Engineer: The target is a carboxymuconolactone decarboxylase-like domain-containing protein from Actinomycetes: MRSPEDVERGRARFAEIMSFPAPTSDVPFVRDGVVASVFGDLWTRDGLSDRDRRLISITCACQSAVPGAIEQHLRAALGSGDLSMAELQEFLLHFAYYAGWPRASQVHQILTALAAELGPETEAPA

The starting antibody Fv, numbered sequentially along each chain, is: VH: QVQLQESGPGLVKPSETLSLTCTVSGFPVSRSAWSWIRQPPGKGLEWIGYIAPNGYTNFHSPLKSRVTISVDTSKNQFSLKLSSVTAADTAVYYCAKQTVGLFAGEISPSEFDYWGQGTLVTVSS VL: DIQMTQSPSSLSASVGDRVTITCRASENIGGLLAWYQQKQGKAPKLLLYARGRKFDGVPSRFSGSGSGTDYTLTISSLQPEDFATYFCQHLGSDTWTFGQGTKLEIK

Modelled complex:
């Protein structure tokens, strides 16, 4: 069981990356895995930028064909300003060539829905 | 377009139960989290409690023994009951929608993006 | 429970002024803060959320900044419609706490 200090570090980093509060479930998958380890340990490392880490996480979600994870990471990337809609469209094309068009078509549908929901003026960081 | 409207009696006698309903249009009540917030005249905002899509509730600690929040999905409404009221419960009562984050199958309610117009409830003999 | 302390509690300013309102959290909140505007007799309206993102329709003169425990709302050039009470709020996981409010009045 991870320490409360590790969990609080993970909660703070989750907030910065995902732009909403971290989940509060006490099950080990959420508390120790998602919050403390993924966001507290991994996303606090210096070796890659947040932008680079987002592209890796997005790619993994897209390859696993998990619509909820795909949407959440794409939404967070757009909302943070770390990736633009134009950059995510380039990502989608790149992904299609390496991972195949059926999976990319699913990602295309999700990205299209997000573009319609968010509109172009919501992507600019300060 | 999401709209919220509070309804219920504007006058409640001490020791009785304050009962309010929020009618939601433009969004399914089952797909978000919903809060009640109050504001005594001339004072700040006090969060009362919320209900999540899965039926989970939580409340402002000093109020929790007196508060019930429930949802009626067939009418697209959620409700507040506050028992054993006193003059200190006189306030404008707002219902509000929360945005929800979803990660790893878990929901996380966040900011209050849409509010009702508020309804004044006075506790008086 | 996280306490949110706003300063000042009230402020007088003229149209065209630059105004700054401060919100301090009792502990690090990781940028999870929202700002609301409430005009006399009306419901609050969401202005800013998370790390200073503007809610739909909020004018560009409104901006938010800060990190850790200290956050600010800035209005770069005050307009007549901006006279209102402003509340900050911690975006908690399971409970939510508002600052006590800052009333912005015309000088």
């Amino acid at each position: 069981m991870r320490s409360p200090e590790d969990v609080e570090r993970g909660r703070a980093r989750f907030a910065e990356i995902m732009s909403f509060p971290a989940p509060t479930s006490d099950v080990p998958f959420v508390r120790d895995g998602v919050v403390a380890s993924v966001f507290g340990d991994l996303w606090t490392r210096d070796g890659l930028s947040d932008r680079d880490r987002r592209l890796i996480s997005i790619t993994c979600a897209c390859q696993s064909a998990v619509p909820g994870a795909i949407e959440q990471h794409l939404r967070a990337a757009l909302g943070s300003g770390d990736l633009s809609m134009a950059e995510l469209q380039e990502f989608l094309l790149h992904f299609a060539y390496y991972a195949g068009w059926p999976r990319a078509s699913q990602v295309h549908q999700i990205l299209t829905a997000l573009a319609a929901e968010l509109g172009p003026e919501t992507e600019a960081p300060a | 377009q999401v709209q919220l409207q509070e309804s219920g009696p504007g006058l409640v006698k001490p020791s009785e139960t304050l009962s309010l309903t929020c009618t939601v249009s433009g969004f399914p009540v089952s797909r978000s989290a919903w809060s009640w917030i109050r504001q005594p005249p001339g004072k700040g905002l006090e969060w009362i409690g919320y209900i999540a899509p899965n039926g989970y509730t939580n409340f402002h600690s000093p109020l929790k023994s007196r508060v019930t929040i429930s949802v009626d999905t067939s009418k697209n409404q959620f409700s507040l009951k506050l028992s054993s009221v006193t003059a200190a419960d006189t306030a404008v009562y707002y219902c509000a929608k929360q945005t929800v984050g979803l990660f790893a199958g878990e929901i996380s309610p966040s900011e209050f993006d849409y509010w009702g117009q508020g309804t004044l409830v006075t506790v008086s003999s | 429970d996280i306490q949110m302390t706003q300063s000042p509690s009230s402020l007088s300013a003229s149209v065209g002024d630059r105004v700054t309102i401060t919100c301090r959290a009792s502990e690090n909140i990781g940028g999870l803060l929202a700002w609301y505007q409430q005009k006399q007799g009306k419901a609050p309206k969401l202005l800013l959320y998370a790390r200073g993102r503007k809610f739909d329709g909020v004018p560009s003169r409104f901006s938010g900044s800060g990190s850790g425990t200290d956050y600010t709302l800035t209005i770069s050039s005050l307009q007549p419609e901006d006279f209102a009470t402003y509340f900050c709020q911690h975006l908690g996981s399971d409970t939510w706490t508002f600052g006590q409010g800052t009333k912005l009045e015309i000088k």

Analyst: Every structure and every conclusion about binding here comes from computational prediction, not measurement.

Engineer: What does heavy-chain S110T do?

Analyst: Predicted affinity is about unchanged. In CDR-H3, the serine only grazes target P21, while threonine, with its extra methyl group, rests against both F20 and P21 in a target loop. The added contact brings no clear benefit, so the starting design remains the parent, the design against which each mutant is judged.

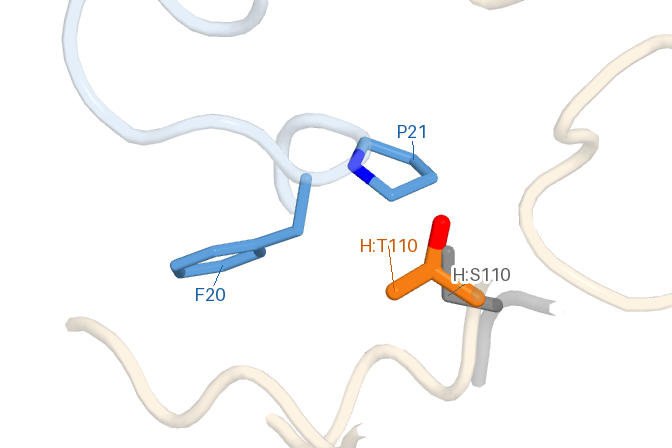
Heavy-chain S110T beside target F20 and P21, with the old side chain gray, the new one orange and target residues blue. In every panel, a dashed line is a polar contact in that particular model; the description keeps to bonds found in a majority of the models.

Engineer: And heavy-chain L102F, in the same CDR?

Analyst: The calculation has no real preference. The leucine residue makes a hydrogen bond involving the backbone with Q72, on a target helix, whereas phenylalanine lies against Q72. One kind of contact may simply be replacing another, and the parent keeps leucine.

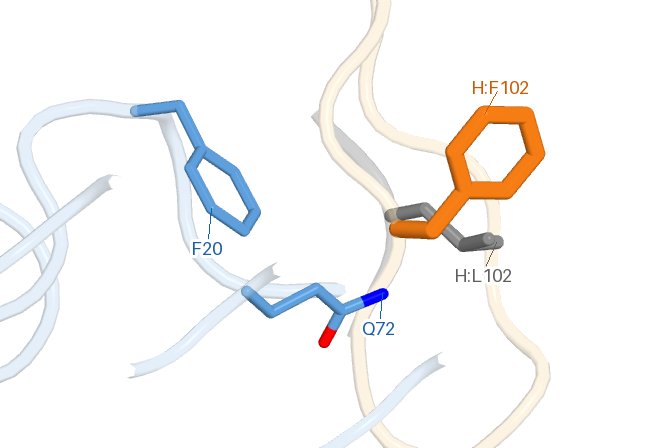
Heavy-chain L102F with target F20 and Q72.

Engineer: What happens with light-chain L32Y?

Analyst: It is predicted to diminish binding sharply. This CDR-L1 leucine nestles against target A15, F20 and P21, a nonpolar patch where a helix gives way to a loop. The tyrosine mutant has no reliably placed complex, so its contacts cannot be read. A rigid ring tipped with a hydroxyl may be too large for the space. Leucine stays.

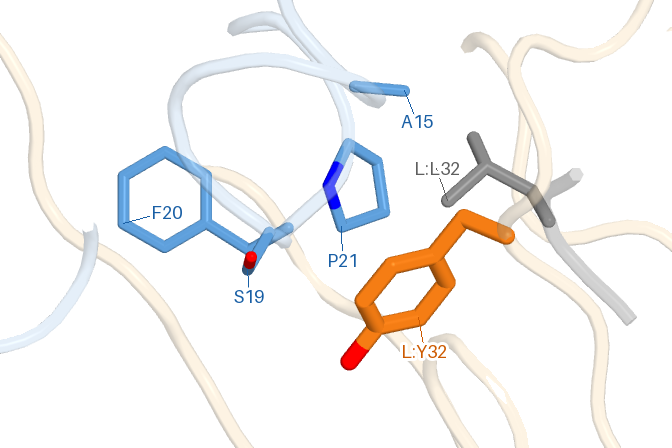
Light-chain L32Y with target A15, S19, F20 and P21.

Engineer: How does light-chain S93L fare?

Analyst: It is expected to hurt. The CDR-L3 serine hydrogen-bonds to target R11, and a leucine side chain has no polar group to offer an arginine. That is a plausible cause, but the mutant's binding mode is too uncertain to confirm it. The edit is dropped.

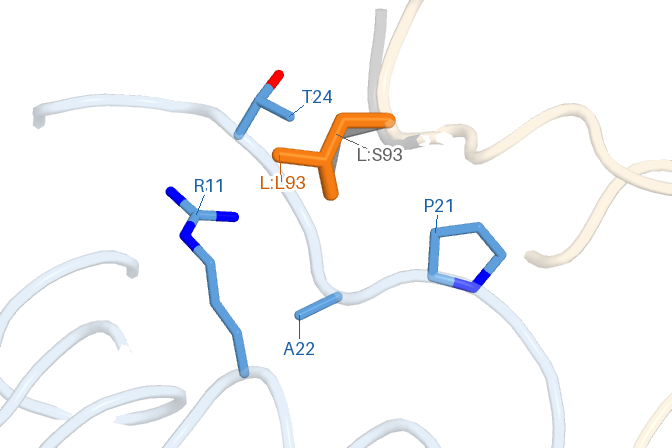
Light-chain S93L with target R11, P21, A22 and T24.

Engineer: What about light-chain R53K?

Analyst: Predicted binding holds about level. Arginine and lysine both lean on target G79 from CDR-L2. Both are long and positively charged, and this contact apparently does not need arginine's guanidinium group. The parent is unchanged.

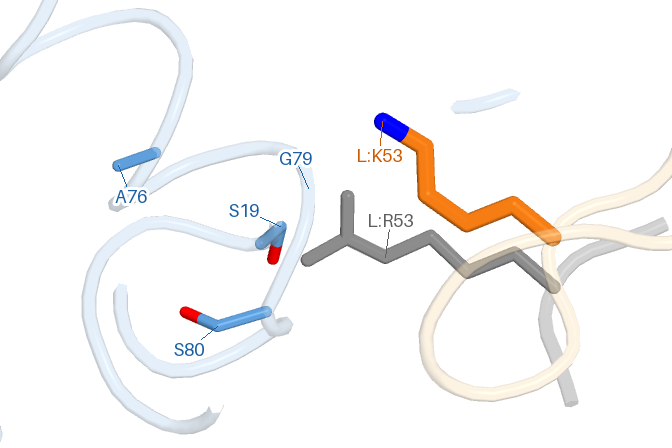
Light-chain R53K with target S19, A76, G79 and S80.

Engineer: And light-chain G30H?

Analyst: It is predicted to boost binding. The CDR-L1 glycine only skims A12, A15 and E16 on a target helix, while histidine settles against A12. Alanine's small side chain leaves room for a ring to approach, so histidine probably covers surface that glycine cannot reach. This mutant becomes the parent.

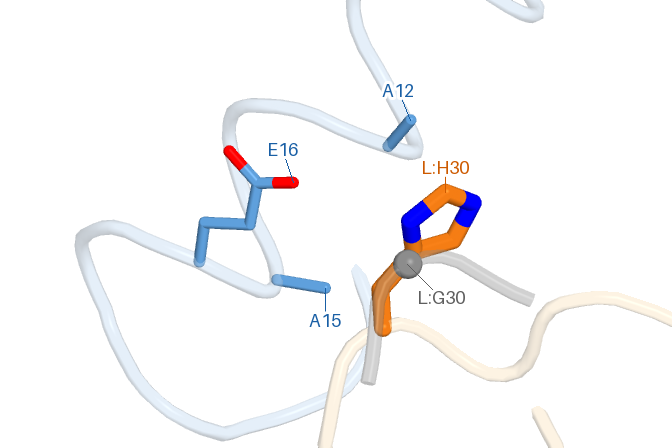
Light-chain G30H with target A12, A15 and E16.

Engineer: With that histidine in place, what does light-chain L32Y do?

Analyst: Predicted affinity again falls steeply. Leucine still sits against target A15, F20 and P21 in the parent, and tyrosine again leaves the complex without a trustworthy arrangement. The nearby histidine does not appear to make room for it, so leucine is retained.

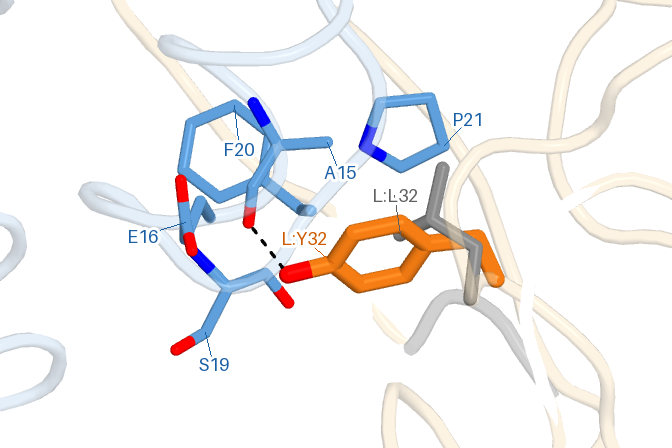
Light-chain L32Y with target A15, E16, S19, F20 and P21.

Engineer: What comes of heavy-chain L102Y?

Analyst: It is expected to make little difference. In this parent, leucine just brushes target F20 and Q72, and tyrosine makes fuller contact with Q72. As with phenylalanine, laying a ring against that glutamine is not enough to improve the prediction. The parent stands.

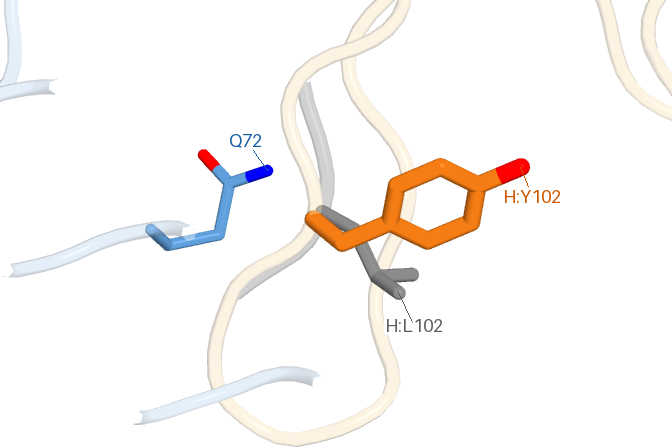
Heavy-chain L102Y with target Q72.

Engineer: And its neighbor, heavy-chain F103Y?

Analyst: The calculation treats it as roughly neutral. Phenylalanine reaches from CDR-H3 into a largely hydrophobic pocket lined by target F14, M18, V34, F39 and H73. Tyrosine keeps most of those partners, exchanging H73 for F20. The shared aromatic ring probably does the work, with the hydroxyl tolerated but adding nothing evident. Phenylalanine stays.

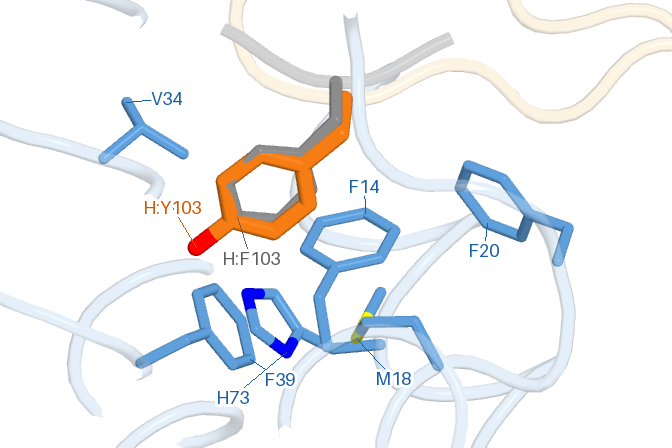
Heavy-chain F103Y with target F14, M18, F20, V34, F39 and H73.

Engineer: What does heavy-chain G101Q change?

Analyst: Predicted affinity hardly moves. Glycine is only marginally in contact with target F20, whereas glutamine lies against it and hydrogen-bonds to Q72. Heavy-chain L102 regains its backbone hydrogen bond with Q72, heavy-chain E106 reaches target S25, and light-chain R51 meets target S19, while heavy-chain A104 loses target F29. The contacts do not explain why these additions yield so little, and the edit is not kept.

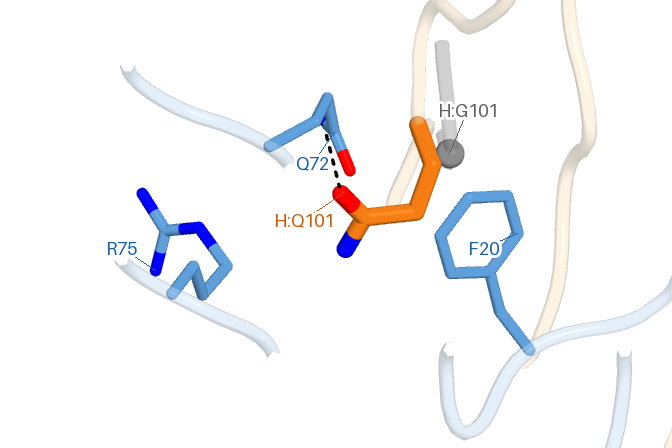
Heavy-chain G101Q with target F20, Q72 and R75.

Engineer: What about heavy-chain G101K/S108T together with light-chain L91I?

Analyst: The combination is favored by the calculation and becomes the parent. Lysine extends along target F20 and Q72, where glycine had almost no contact, although its positive charge comes close to target R75. Threonine keeps the serine's contact with F20 and trades a hydrogen bond to the P21 backbone for packing against P21. In CDR-L3, isoleucine fits against P21, which leucine only grazed.

Nearby, heavy-chain F103 gains target A69 and Q72 and gives up V34, while heavy-chain A104 moves from target F29 to V34. Closer nonpolar packing around F20 and P21 may outweigh the charge repulsion and the lost hydrogen bond, but no single edit can be credited.

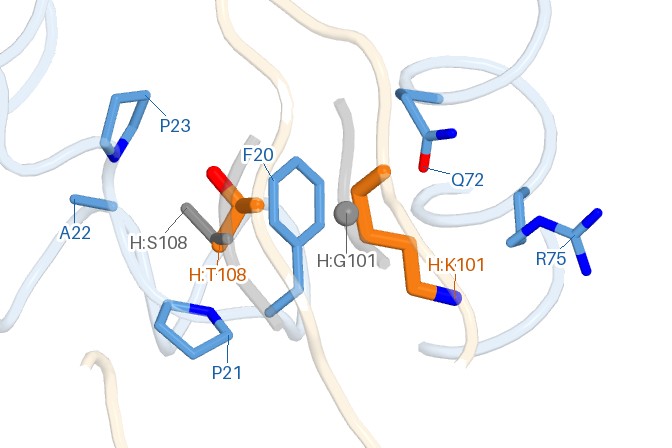
Heavy-chain G101K and S108T with target F20, P21, A22, P23, Q72 and R75.

Engineer: On that parent, what is the effect of light-chain H30G?

Analyst: It is strongly disfavored by the calculation. The histidine's contact with target A12 gives way to glycine's faint contacts with A12, A15 and E16, and light-chain E27 ends up near the similarly negative target E8. Farther away, heavy-chain K101 loses target Q72, and heavy-chain F103 loses target A69 and H73. This suggests that the histidine helps seat the whole Fv, beyond its own small patch. It stays.

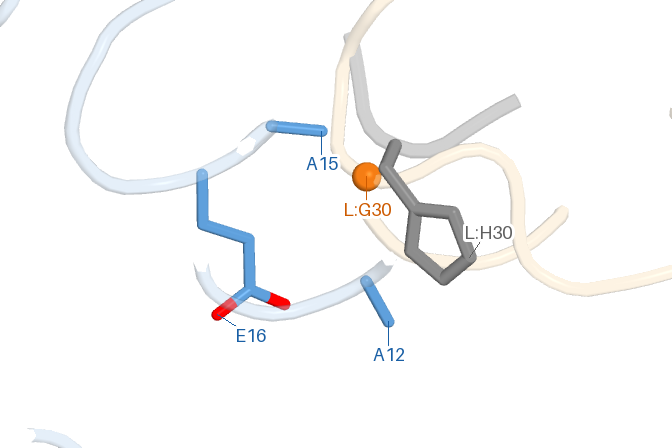
Light-chain H30G with target A12, A15 and E16.

Engineer: How about light-chain G92V?

Analyst: Predicted affinity falls. The CDR-L3 glycine lightly touches target P21, while the valine mutant makes a backbone hydrogen bond with target R11. Heavy-chain F103 also gains target V34, heavy-chain E106 gains S25, and light-chain H30 gains A15. However, heavy-chain K101 loses target Q72, and F103 loses A69 and H73, just as in the previous mutant. A branched residue here may shift the Fv enough to loosen CDR-H3 from those helical residues. Glycine is retained.

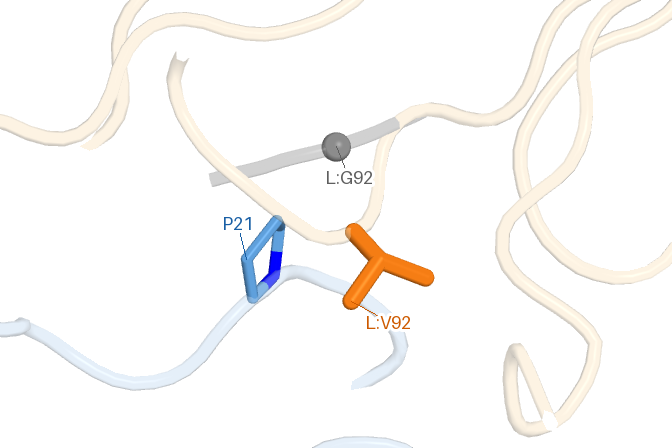
Light-chain G92V with target P21.

Engineer: What does heavy-chain L102Y do in the current parent?

Analyst: Here it is expected to help, and it is carried forward. Leucine now rests against target G68, whereas tyrosine makes only glancing contact with G68, A69 and Q72. Those contacts do not account for the gain. Since the same edit is neutral before heavy-chain G101K/S108T and light-chain L91I are added, its value seems to depend on its surroundings.

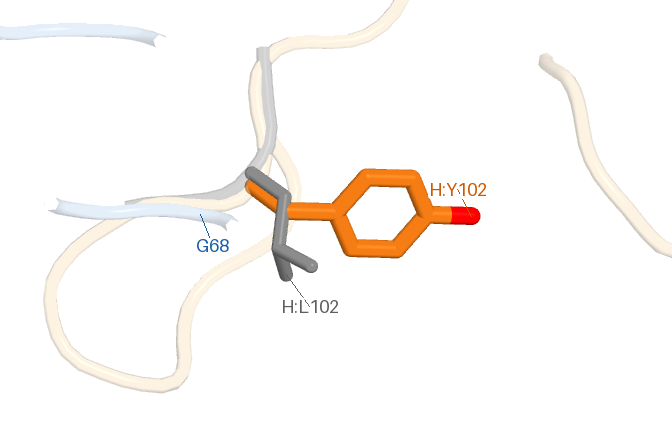
Heavy-chain L102Y with target G68.

Engineer: And light-chain L32F?

Analyst: It is predicted to diminish binding. Phenylalanine keeps the leucine's contacts with target A15, F20 and P21 and adds S19, while light-chain H30 gains A15. But heavy-chain T108 and light-chain I91 both lose target P21, and light-chain A50 loses S19. The ring seems to make its contacts at its neighbors' expense. Together with the tyrosine mutants, this suggests that aromatic bulk is a problem here even without a hydroxyl. The parent keeps leucine.

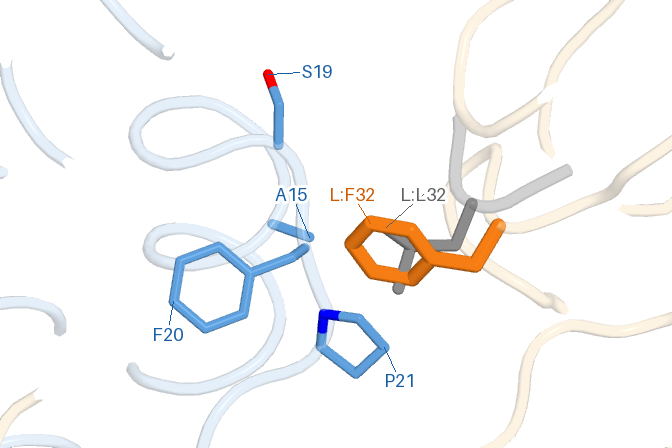
Light-chain L32F with target A15, S19, F20 and P21.

Engineer: What about heavy-chain S110T in this background?

Analyst: Predicted affinity rises, and the mutant becomes the parent. Serine skims target P21, and threonine skims both F20 and P21, too small a difference to explain the result. A beta-branched residue might steady CDR-H3, but that is conjecture, and any such effect must depend on the other edits, since S110T is neutral in the starting design.

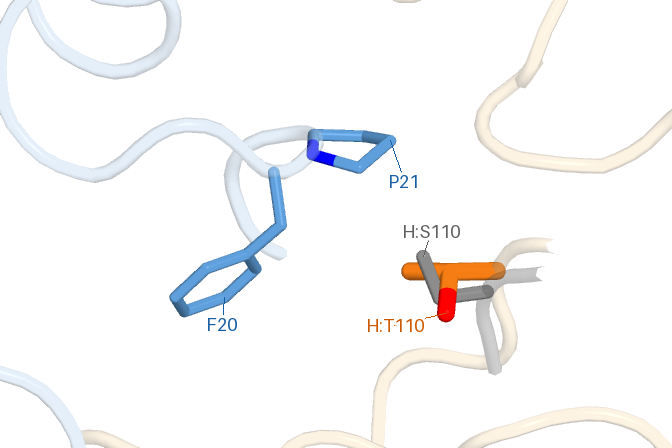
Heavy-chain S110T with target F20 and P21.

Engineer: Which design comes out best overall?

Analyst: The one carrying heavy-chain G101K/L102Y/S108T/S110T and light-chain G30H/L91I. It is predicted to bind far better than the starting design, and its interface is modelled with confidence. Its sequence is: VH: QVQLQESGPGLVKPSETLSLTCTVSGFPVSRSAWSWIRQPPGKGLEWIGYIAPNGYTNFHSPLKSRVTISVDTSKNQFSLKLSSVTAADTAVYYCAKQTVKYFAGEITPTEFDYWGQGTLVTVSS VL: DIQMTQSPSSLSASVGDRVTITCRASENIHGLLAWYQQKQGKAPKLLLYARGRKFDGVPSRFSGSGSGTDYTLTISSLQPEDFATYFCQHIGSDTWTFGQGTKLEIK

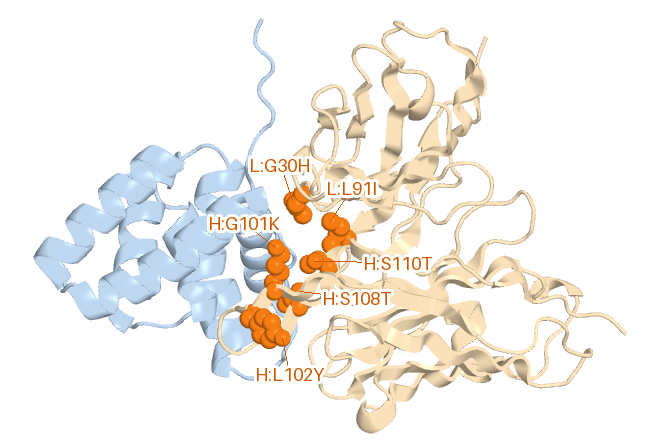
The whole final complex, with the target pale blue, the binder pale orange and the side chains that differ from the start as orange spheres.

Engineer: So what does this target want from a binder?

Analyst: The predictions favor a close, mostly nonpolar fit around target F20 and P21, supplied by light-chain L32 and I91, heavy-chain T108 and the long side chain of heavy-chain K101, though the last three are only assessed together. They also favor a histidine at light-chain 30 against target A12. An aromatic ring at heavy-chain 103 occupies the pocket formed by target F14, M18, F20, A69, Q72 and H73, with phenylalanine and tyrosine about equal where compared.

Around that core, heavy-chain A104 meets target V34, and heavy-chain E106 meets P23 and V30. Light-chain A50 touches target S19, light-chain R51 hydrogen-bonds to the E16 backbone, and light-chain 53 accepts arginine or lysine against G79. Tyrosine at heavy-chain 102 and threonine at heavy-chain 110 are favored only once other edits are present.

The predictions disfavor aromatic rings at light-chain 32, glycine at light-chain 30, valine in place of light-chain G92, and leucine in place of light-chain S93. Extra contacts alone are a poor guide, especially when they come with the loss of neighboring ones at target P21 or at A69, Q72 and H73.